Fitting an antibody to a NifU-like protein

The surface this binder covers on the NifU-like protein from Leuconostoc is a patch where loops meet strands and helices. It offers cysteines, acidic side chains, arginines and some hydrophobic groups. The binder is an antibody Fv, made of heavy and light variable domains.

Target sequence: MTLHNLDQIYRQAVLDYAQHPHHKAPVTKADSCQIEQYNPTCGDIIRLALTVEHQTIVACHFDGEGCAISTASASIMMDLIIAQSLVTTKEQIKLFSRMVTGDDGDYKMLGDAQMLAGVTQFPARVKCATLPWHALSLLIQQIEEE

Starting design: VH: QVQLQESGPGLVKPSETLSLTCTVSGFSLSDNILHWVRQAPGKGLEWLGVIPEKGEPKYNTPFTSRLTISVDTSKNQFSLKLSSVTAADTAVYYCARRYSHYLAHWGQGTLVTVSS VL: EIVLTQSPDFQSVTPKEKVTITCRASQSVLDDPHWYQQKPDQSPKLLIKHTSKLASGIPSRFSGSGSGTDFTLTINSLEAEDAATYYCQQQMDSLTTFGQGTKLEIK

Co-folded model of the target and the binder:
Amino acid sequence: MTLHNLDQIYRQAVLDYAQHPHHKAPVTKADSCQIEQYNPTCGDIIRLALTVEHQTIVACHFDGEGCAISTASASIMMDLIIAQSLVTTKEQIKLFSRMVTGDDGDYKMLGDAQMLAGVTQFPARVKCATLPWHALSLLIQQIEEE
Amino acid sequence: QVQLQESGPGLVKPSETLSLTCTVSGFSLSDNILHWVRQAPGKGLEWLGVIPEKGEPKYNTPFTSRLTISVDTSKNQFSLKLSSVTAADTAVYYCARRYSHYLAHWGQGTLVTVSS
Amino acid sequence: EIVLTQSPDFQSVTPKEKVTITCRASQSVLDDPHWYQQKPDQSPKLLIKHTSKLASGIPSRFSGSGSGTDFTLTINSLEAEDAATYYCQQQMDSLTTFGQGTKLEIK
Repeated sequence: MTLHNLDQIYRQAVLDYAQHPHHKAPVTKADSCQIEQYNPTCGDIIRLALTVEHQTIVACHFDGEGCAISTASASIMMDLIIAQSLVTTKEQIKLFSRMVTGDDGDYKMLGDAQMLAGVTQFPARVKCATLPWHALSLLIQQIEEE
Repeated sequence: QVQLQESGPGLVKPSETLSLTCTVSGFSLSDNILHWVRQAPGKGLEWLGVIPEKGEPKYNTPFTSRLTISVDTSKNQFSLKLSSVTAADTAVYYCARRYSHYLAHWGQGTLVTVSS
Repeated sequence: EIVLTQSPDFQSVTPKEKVTITCRASQSVLDDPHWYQQKPDQSPKLLIKHTSKLASGIPSRFSGSGSGTDFTLTINSLEAEDAATYYCQQQMDSLTTFGQGTKLEIK
């Protein structure tokens, strides 16, 4: 397969995750560590919930109303961050932002989230991909400021 | 309750500027993205343009030289100006609120007739 | 520019029949096509968002399907009130486009 088939792989992966999202479940008042974020560019809303023990994410889930890109991004993000330290997760958030803005670099730390680099082909959709990661950054900040 | 209401003159002379206002309630313009769409009698929907919350307006290609879309958050008003109008610009003009790439809420529309 | 082409342009239909309308995109739009219903002398109304998700208050006889470039709106058991013009719409990039419309009339 050639380089122009990477675009097809990206699009199919996004559809697969959007149709069968991992970690999608209602975020309710029972979730003590939660945040809601709104994407002003596309109008998507995401809610995240984490359970953190000893600086490690031991459980996570999300809900909201969003397009396929934001839903896939949230699902992939949560597959990546479960069972990881907050320190590692903050590094991954920074790397993700660099990747989707088209910066060259080593993104192996992002695992399957590397496939979201395809969003750079659609500049108007980049904020759809970053919405879950921005919400995660703010939620970690909330947790650490206790 | 979300509401959008278009207003403006019903009749505009050829070569003049068509000016429309969309007044909104139930949400803040500073947090929302609005579009202008029109429909000539008996024809389909034609997208005119959008102004994003931040950045410059985006216009449909045929209108880039004649169309100005603006927002005034202090008056809660979303506006359209179309210069050098002809009879081909006769249409019902809608404002619409975008949510997640679809147009969730539409105004009732206002008919503008371009005639001598 | 992404072009949406609907088929058919016009269809004369009988109540209780299953009706299918197609929308073809000139390039992939993921799950973007959204569908609108417009009755005579009314504003368009959101019917289906993101290919297959019903908007609030829309009867379950309406459904949407497809992926990539080929999409379908289905009315399972047509009612007389469904006589209207139907539009697909996308906003994959910064520009929004509509299909040309499909008009359904009751026989």

Binder residues carry the prefix H: for the heavy chain or L: for the light chain, and residues without a prefix belong to the target. Numbering is sequential along each chain and follows no antibody scheme. All the structures and binding outcomes here come from computation, and none has been measured. Each round mutates the incumbent, the best design so far.

Round 1. Q: L:Q91, in CDR-L3, hydrogen-bonds to R125 through its backbone. What happens when L:Q91N shortens its side chain? A: Predicted affinity is essentially unchanged, and the starting design remains the incumbent. Asparagine keeps the bond, probably because a main-chain contact depends little on side-chain length. Elsewhere, H:Y102 gains a hydrogen bond to E65, while H:H101 loses its bond to R125.

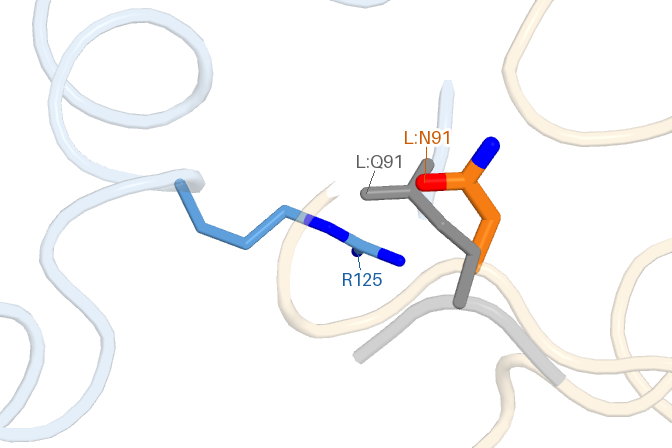
L:Q91N is shown beside R125, with the old side chain gray, the new one orange and the target blue. These views use one predicted model apiece and draw its polar contacts as dashes; the text counts only contacts that most of the models share.

Round 2. Q: H:H101, in CDR-H3, lies against C67, R125 and C128 and hydrogen-bonds to R125. How does a small polar replacement, H:H101S, fare? A: Predicted affinity falls sharply, and the histidine stays. No reliable bound arrangement emerges, so there are no new contacts to inspect. Serine is probably too small to fill the space the ring occupies.

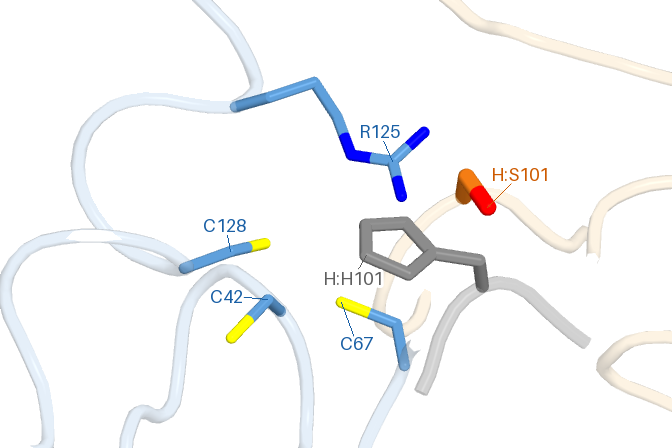
H:H101S is shown among C42, C67, R125 and C128.

Round 3. Q: H:D31, in CDR-H1, has no consistent contact with the target. What does reversing its charge with H:D31K do? A: The mutant is predicted to bind better and becomes the incumbent. The lysine's backbone hydrogen-bonds to Y38, while H:S100 gains a hydrogen bond to the C67 backbone and H:Y102 to E65. None of these involves the lysine side chain, so the benefit may be indirect, through loop positioning or a charge better suited to the site's acidic residues.

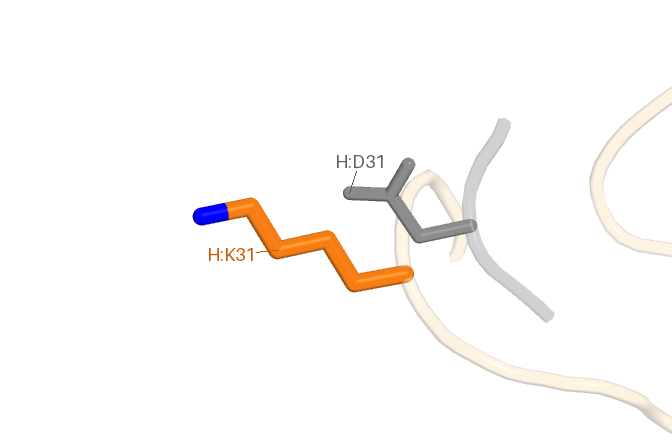
H:D31K is shown with no target residue near enough to be drawn.

Round 4. Q: L:L30, in CDR-L1, nestles against the helical residues R11, L15 and I69. What follows from putting an aromatic ring there with L:L30F? A: Predicted affinity decreases, so leucine is retained. Phenylalanine still meets R11 and I69 and reaches Y10, V14 and F122, but gives up L15. Branched leucine may simply match this surface more closely; a wider reach need not mean a better fit.

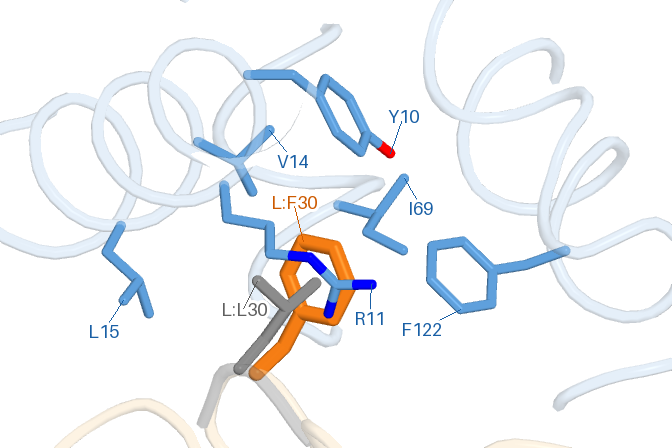
L:L30F appears with Y10, R11, V14, L15, I69 and F122.

Round 5. Q: H:R98, in CDR-H3, hydrogen-bonds to the T41 backbone. L:D31, in CDR-L1, rests on A68 and hydrogen-bonds to its backbone, while L:S94, in CDR-L3, only grazes A124. What do H:R98Y, L:D31S and L:S94K do together? A: The combination is predicted to bind much worse and is discarded. The antibody cannot be placed on the target with confidence. Losing the bonds to the target's backbone could be responsible, but no single mutation can be blamed.

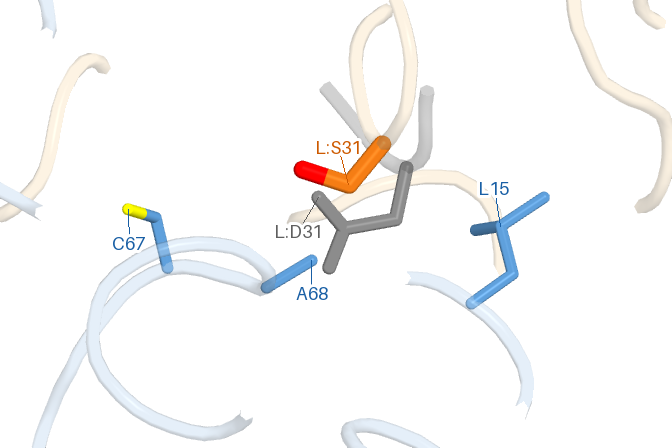
L:D31S is shown near L15, C67 and A68.

Round 6. Q: H:E53, in CDR-H2, leans on P40. In CDR-H3, H:S100 pairs its backbone with that of C42 and hydrogen-bonds to D44 and the C67 backbone, while H:H101 touches C42, C67 and R125. What comes of H:E53V, H:S100N and H:H101K? A: There is a large decrease in predicted affinity, and the incumbent stands. The model yields no trustworthy complex. Lysine might be repelled by R125, and asparagine might crowd the serine's site, though this round cannot separate those effects from that of the valine.

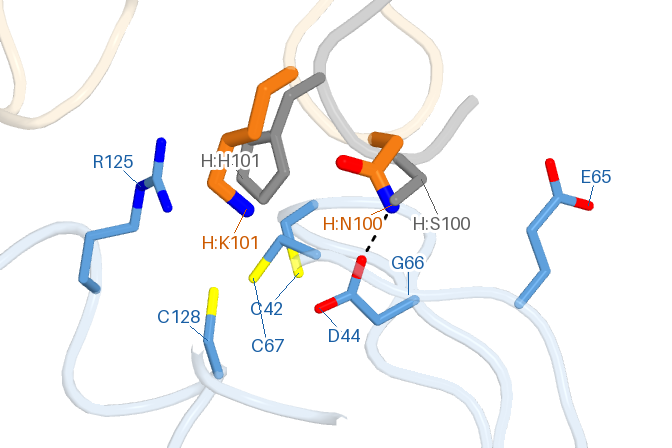
H:S100N and H:H101K are shown with target residues including C42, D44, C67 and R125.

Round 7. Q: L:M92, in CDR-L3, sits against F122 and R125, with its backbone hydrogen-bonded to R125. What is the effect of L:M92L? A: Predicted affinity holds about level, and the mutation is not carried forward. Leucine keeps the F122 contact and the backbone bond. L:Q27 and the backbone of L:S28 gain hydrogen bonds to R11, and L:D93 meets F122, without a clear net benefit. A hydrophobic side chain of similar size seems to do much the same job.

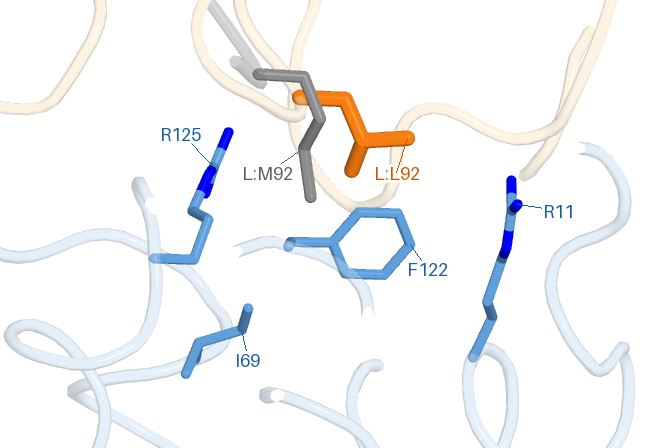
L:M92L appears alongside R11, I69, F122 and R125.

Round 8. Q: L:D32, in CDR-L1, forms a salt bridge with R125. How does the design respond to L:D32F? A: Predicted affinity falls steeply, and aspartate keeps its place. No dependable binding geometry is found. An aromatic ring can stack against arginine, but here it probably cannot replace the negative charge, and its bulk may also get in the way.

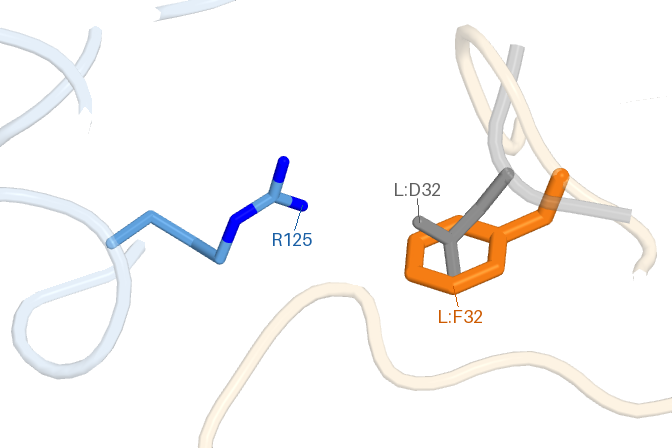
L:D32F is drawn next to R125.

Round 9. Q: H:S100 is hydrogen-bonded to D44 and to the backbones of C42 and C67. What happens with H:S100P? A: This variant is predicted to bind far worse and is set aside. Its position on the target is too uncertain for contacts to be read. Proline has neither a hydroxyl nor a backbone amide hydrogen, and it restricts the loop's shape, so it plausibly disrupts both side-chain and main-chain bonding.

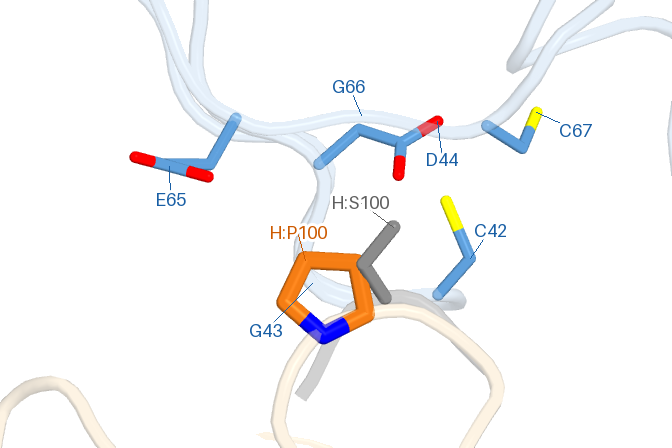
H:S100P is shown with C42, G43, D44, E65, G66 and C67.

Round 10. Q: Take the same serine, with its bonds to C42, D44 and C67. What does H:S100I do? A: Predicted affinity falls, though less than with proline, and serine remains. Isoleucine presses against D44, E65, G66 and C67 but makes none of the serine's hydrogen bonds. Nonpolar bulk appears to be a poor exchange for a small hydroxyl among acidic groups and exposed backbone.

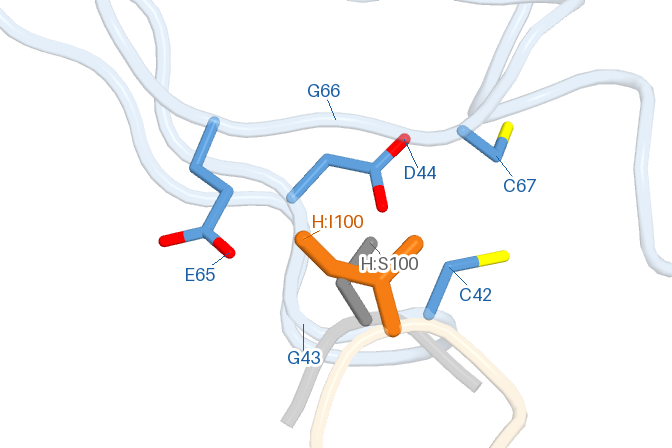
H:S100I is shown with C42, G43, D44, E65, G66 and C67.

Round 11. Q: Along CDR-H3, H:Y99 brushes C42 and E65, H:H101 lies against C42, C67 and R125, and H:Y102 hydrogen-bonds to E65. How do H:Y99N, H:H101V and H:Y102K fare as a set? A: Predicted affinity decreases greatly, and none is kept. No convincing complex is modelled. Stripping these rings from the loop may remove much of its fit. The result echoes round 2, although the tyrosine replacements could contribute too.

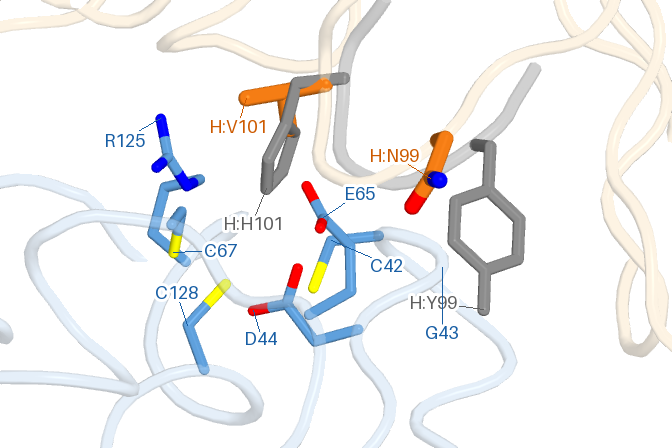
H:H101V and H:Y99N appear with target residues including C42, E65, C67 and R125.

Round 12. Q: L:M92 contacts F122 and R125 and bonds to the latter through its backbone. What happens when L:M92G removes the side chain? A: The design is predicted to bind worse, leaving the incumbent in place. Glycine makes only glancing contact with A124. Elsewhere, H:I33 meets P40, H:E53 hydrogen-bonds to Y38 and L:D93 meets A124, but these do not compensate. Since leucine is tolerated, the likely cost is lost hydrophobic cover for F122, perhaps along with a looser backbone.

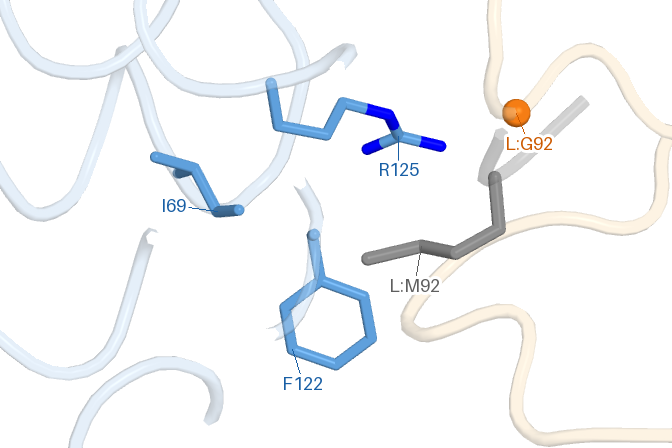
L:M92G is drawn with I69, F122 and R125.

Round 13. Q: H:I33, in CDR-H1, rests on T41 and C42. H:H101 touches C42, C67 and R125, and L:D32 makes its salt bridge to R125. What results from H:I33M, H:H101I and L:D32Q? A: A large fall in predicted affinity leaves the incumbent unchanged. The model settles on no credible placement. Replacing both the ring and the charge beside R125 is a plausible cause, given rounds 2 and 8, but each mutation's share is unknown.

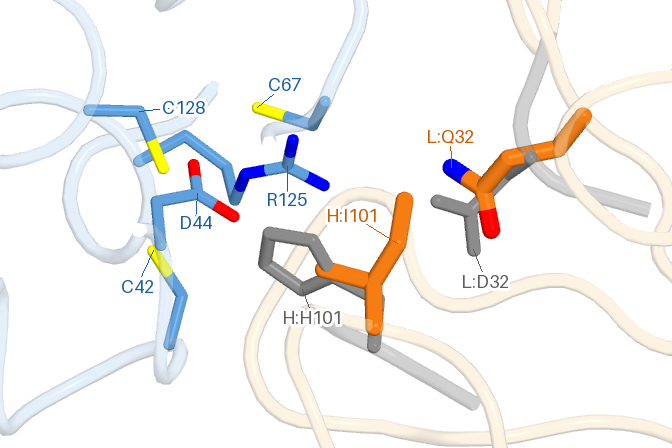
H:H101I and L:D32Q are shown with C42, D44, C67, R125 and C128.

Round 14. Q: Return to L:M92, lying against F122 and R125. What does an aromatic replacement, L:M92F, do? A: Predicted affinity rises, and this design takes over as the incumbent. Phenylalanine keeps the same partners and the backbone bond to R125, while H:S100 gains close contact with D44. The contacts alone hardly explain the gain. With glycine worse and leucine level, a reasonable inference is that a broad, flat ring fits F122 and R125 more snugly.

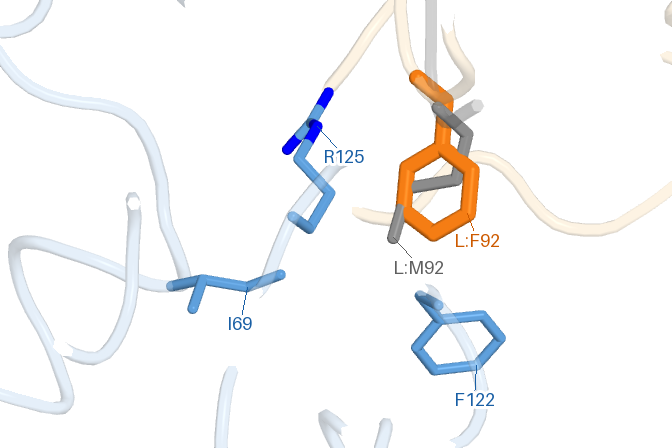
L:M92F is drawn with I69, F122 and R125.

Round 15. Q: In this incumbent, H:H101 touches C42, C67 and R125 and also shares a main-chain hydrogen bond with C42. How does H:H101P fare? A: It is predicted to bind much worse, so histidine is retained. No bound structure can be trusted. Proline removes the imidazole and the backbone amide hydrogen. Because serine also fares badly here, loss of the histidine side chain probably matters, whatever strain proline adds.

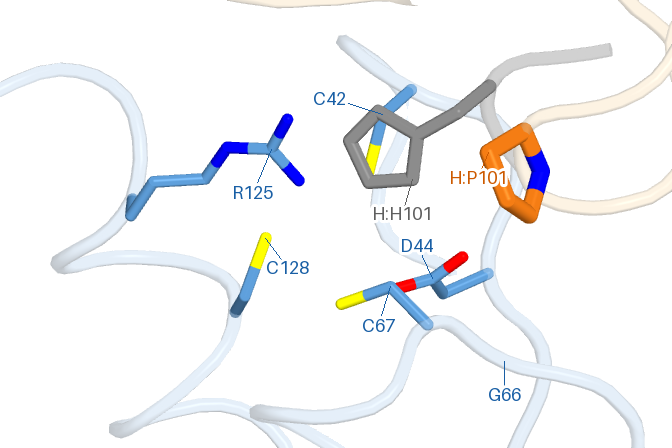
H:H101P appears among C42, D44, G66, C67, R125 and C128.

Round 16. Q: In CDR-H2, H:P52 skims P40 and H:K54 lies against it. H:R98 touches C42 and hydrogen-bonds to the T41 backbone. What do H:P52I, H:K54D and H:R98Q do together? A: Predicted affinity increases, and all three pass into the incumbent. H:I52 still only skims P40, H:D54 has no lasting contact, and H:E53 loses touch with P40. H:Q98 hydrogen-bonds to the C42 backbone, and the main-chain bond between H:S100 and C42, which comes and goes among the models, is restored. Better bonding around C42 may outweigh the lost contacts, but no mutation can be credited alone.

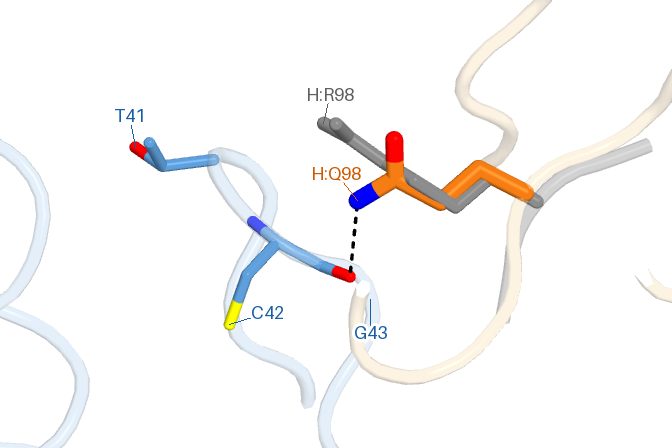
H:R98Q is shown beside T41, C42 and G43.

The best design overall is the one from round 16, carrying H:D31K, H:P52I, H:K54D, H:R98Q and L:M92F. It is predicted to bind far better than the start, with moderate confidence in the modelled interface.

Final design: VH: QVQLQESGPGLVKPSETLSLTCTVSGFSLSKNILHWVRQAPGKGLEWLGVIIEDGEPKYNTPFTSRLTISVDTSKNQFSLKLSSVTAADTAVYYCARQYSHYLAHWGQGTLVTVSS VL: EIVLTQSPDFQSVTPKEKVTITCRASQSVLDDPHWYQQKPDQSPKLLIKHTSKLASGIPSRFSGSGSGTDFTLTINSLEAEDAATYYCQQQFDSLTTFGQGTKLEIK

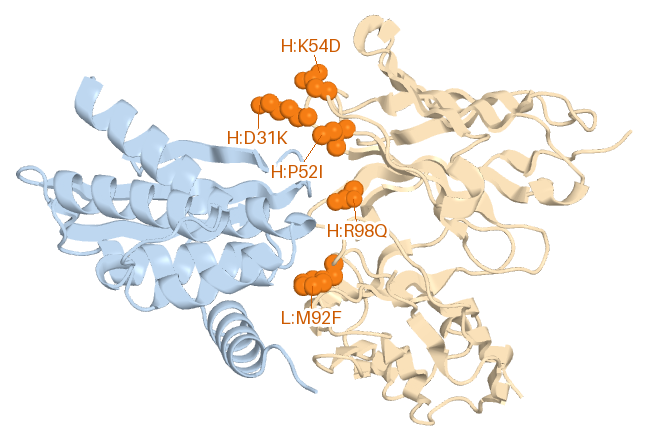
The whole final complex is shown with the target pale blue, the binder pale orange and the side chains that differ from the start as orange spheres.

What, then, does this target want from a binder? The predictions favor a CDR-H3 that hydrogen-bonds to the target's backbone around C42 and C67. That means a small hydroxyl side chain at H:S100, which also engages D44, and histidine at H:H101, against those cysteines and R125. On the light chain they favor a negative charge at L:D32 opposite R125, an aromatic ring at L:F92 against F122 and R125, and an aliphatic side chain at L:L30 against R11, L15 and I69. They also favor H:K31 and, as a group, H:I52, H:D54 and H:Q98.

The predictions argue against proline at H:S100 or H:H101, hydrophobic bulk in place of that serine, and giving up that histidine. They likewise disfavor glycine in place of L:F92 and phenylalanine in place of L:L30 or L:D32. Of the light-chain sites where phenylalanine is tried, only the one it takes over from methionine, beside F122 and R125, rewards it with higher predicted affinity.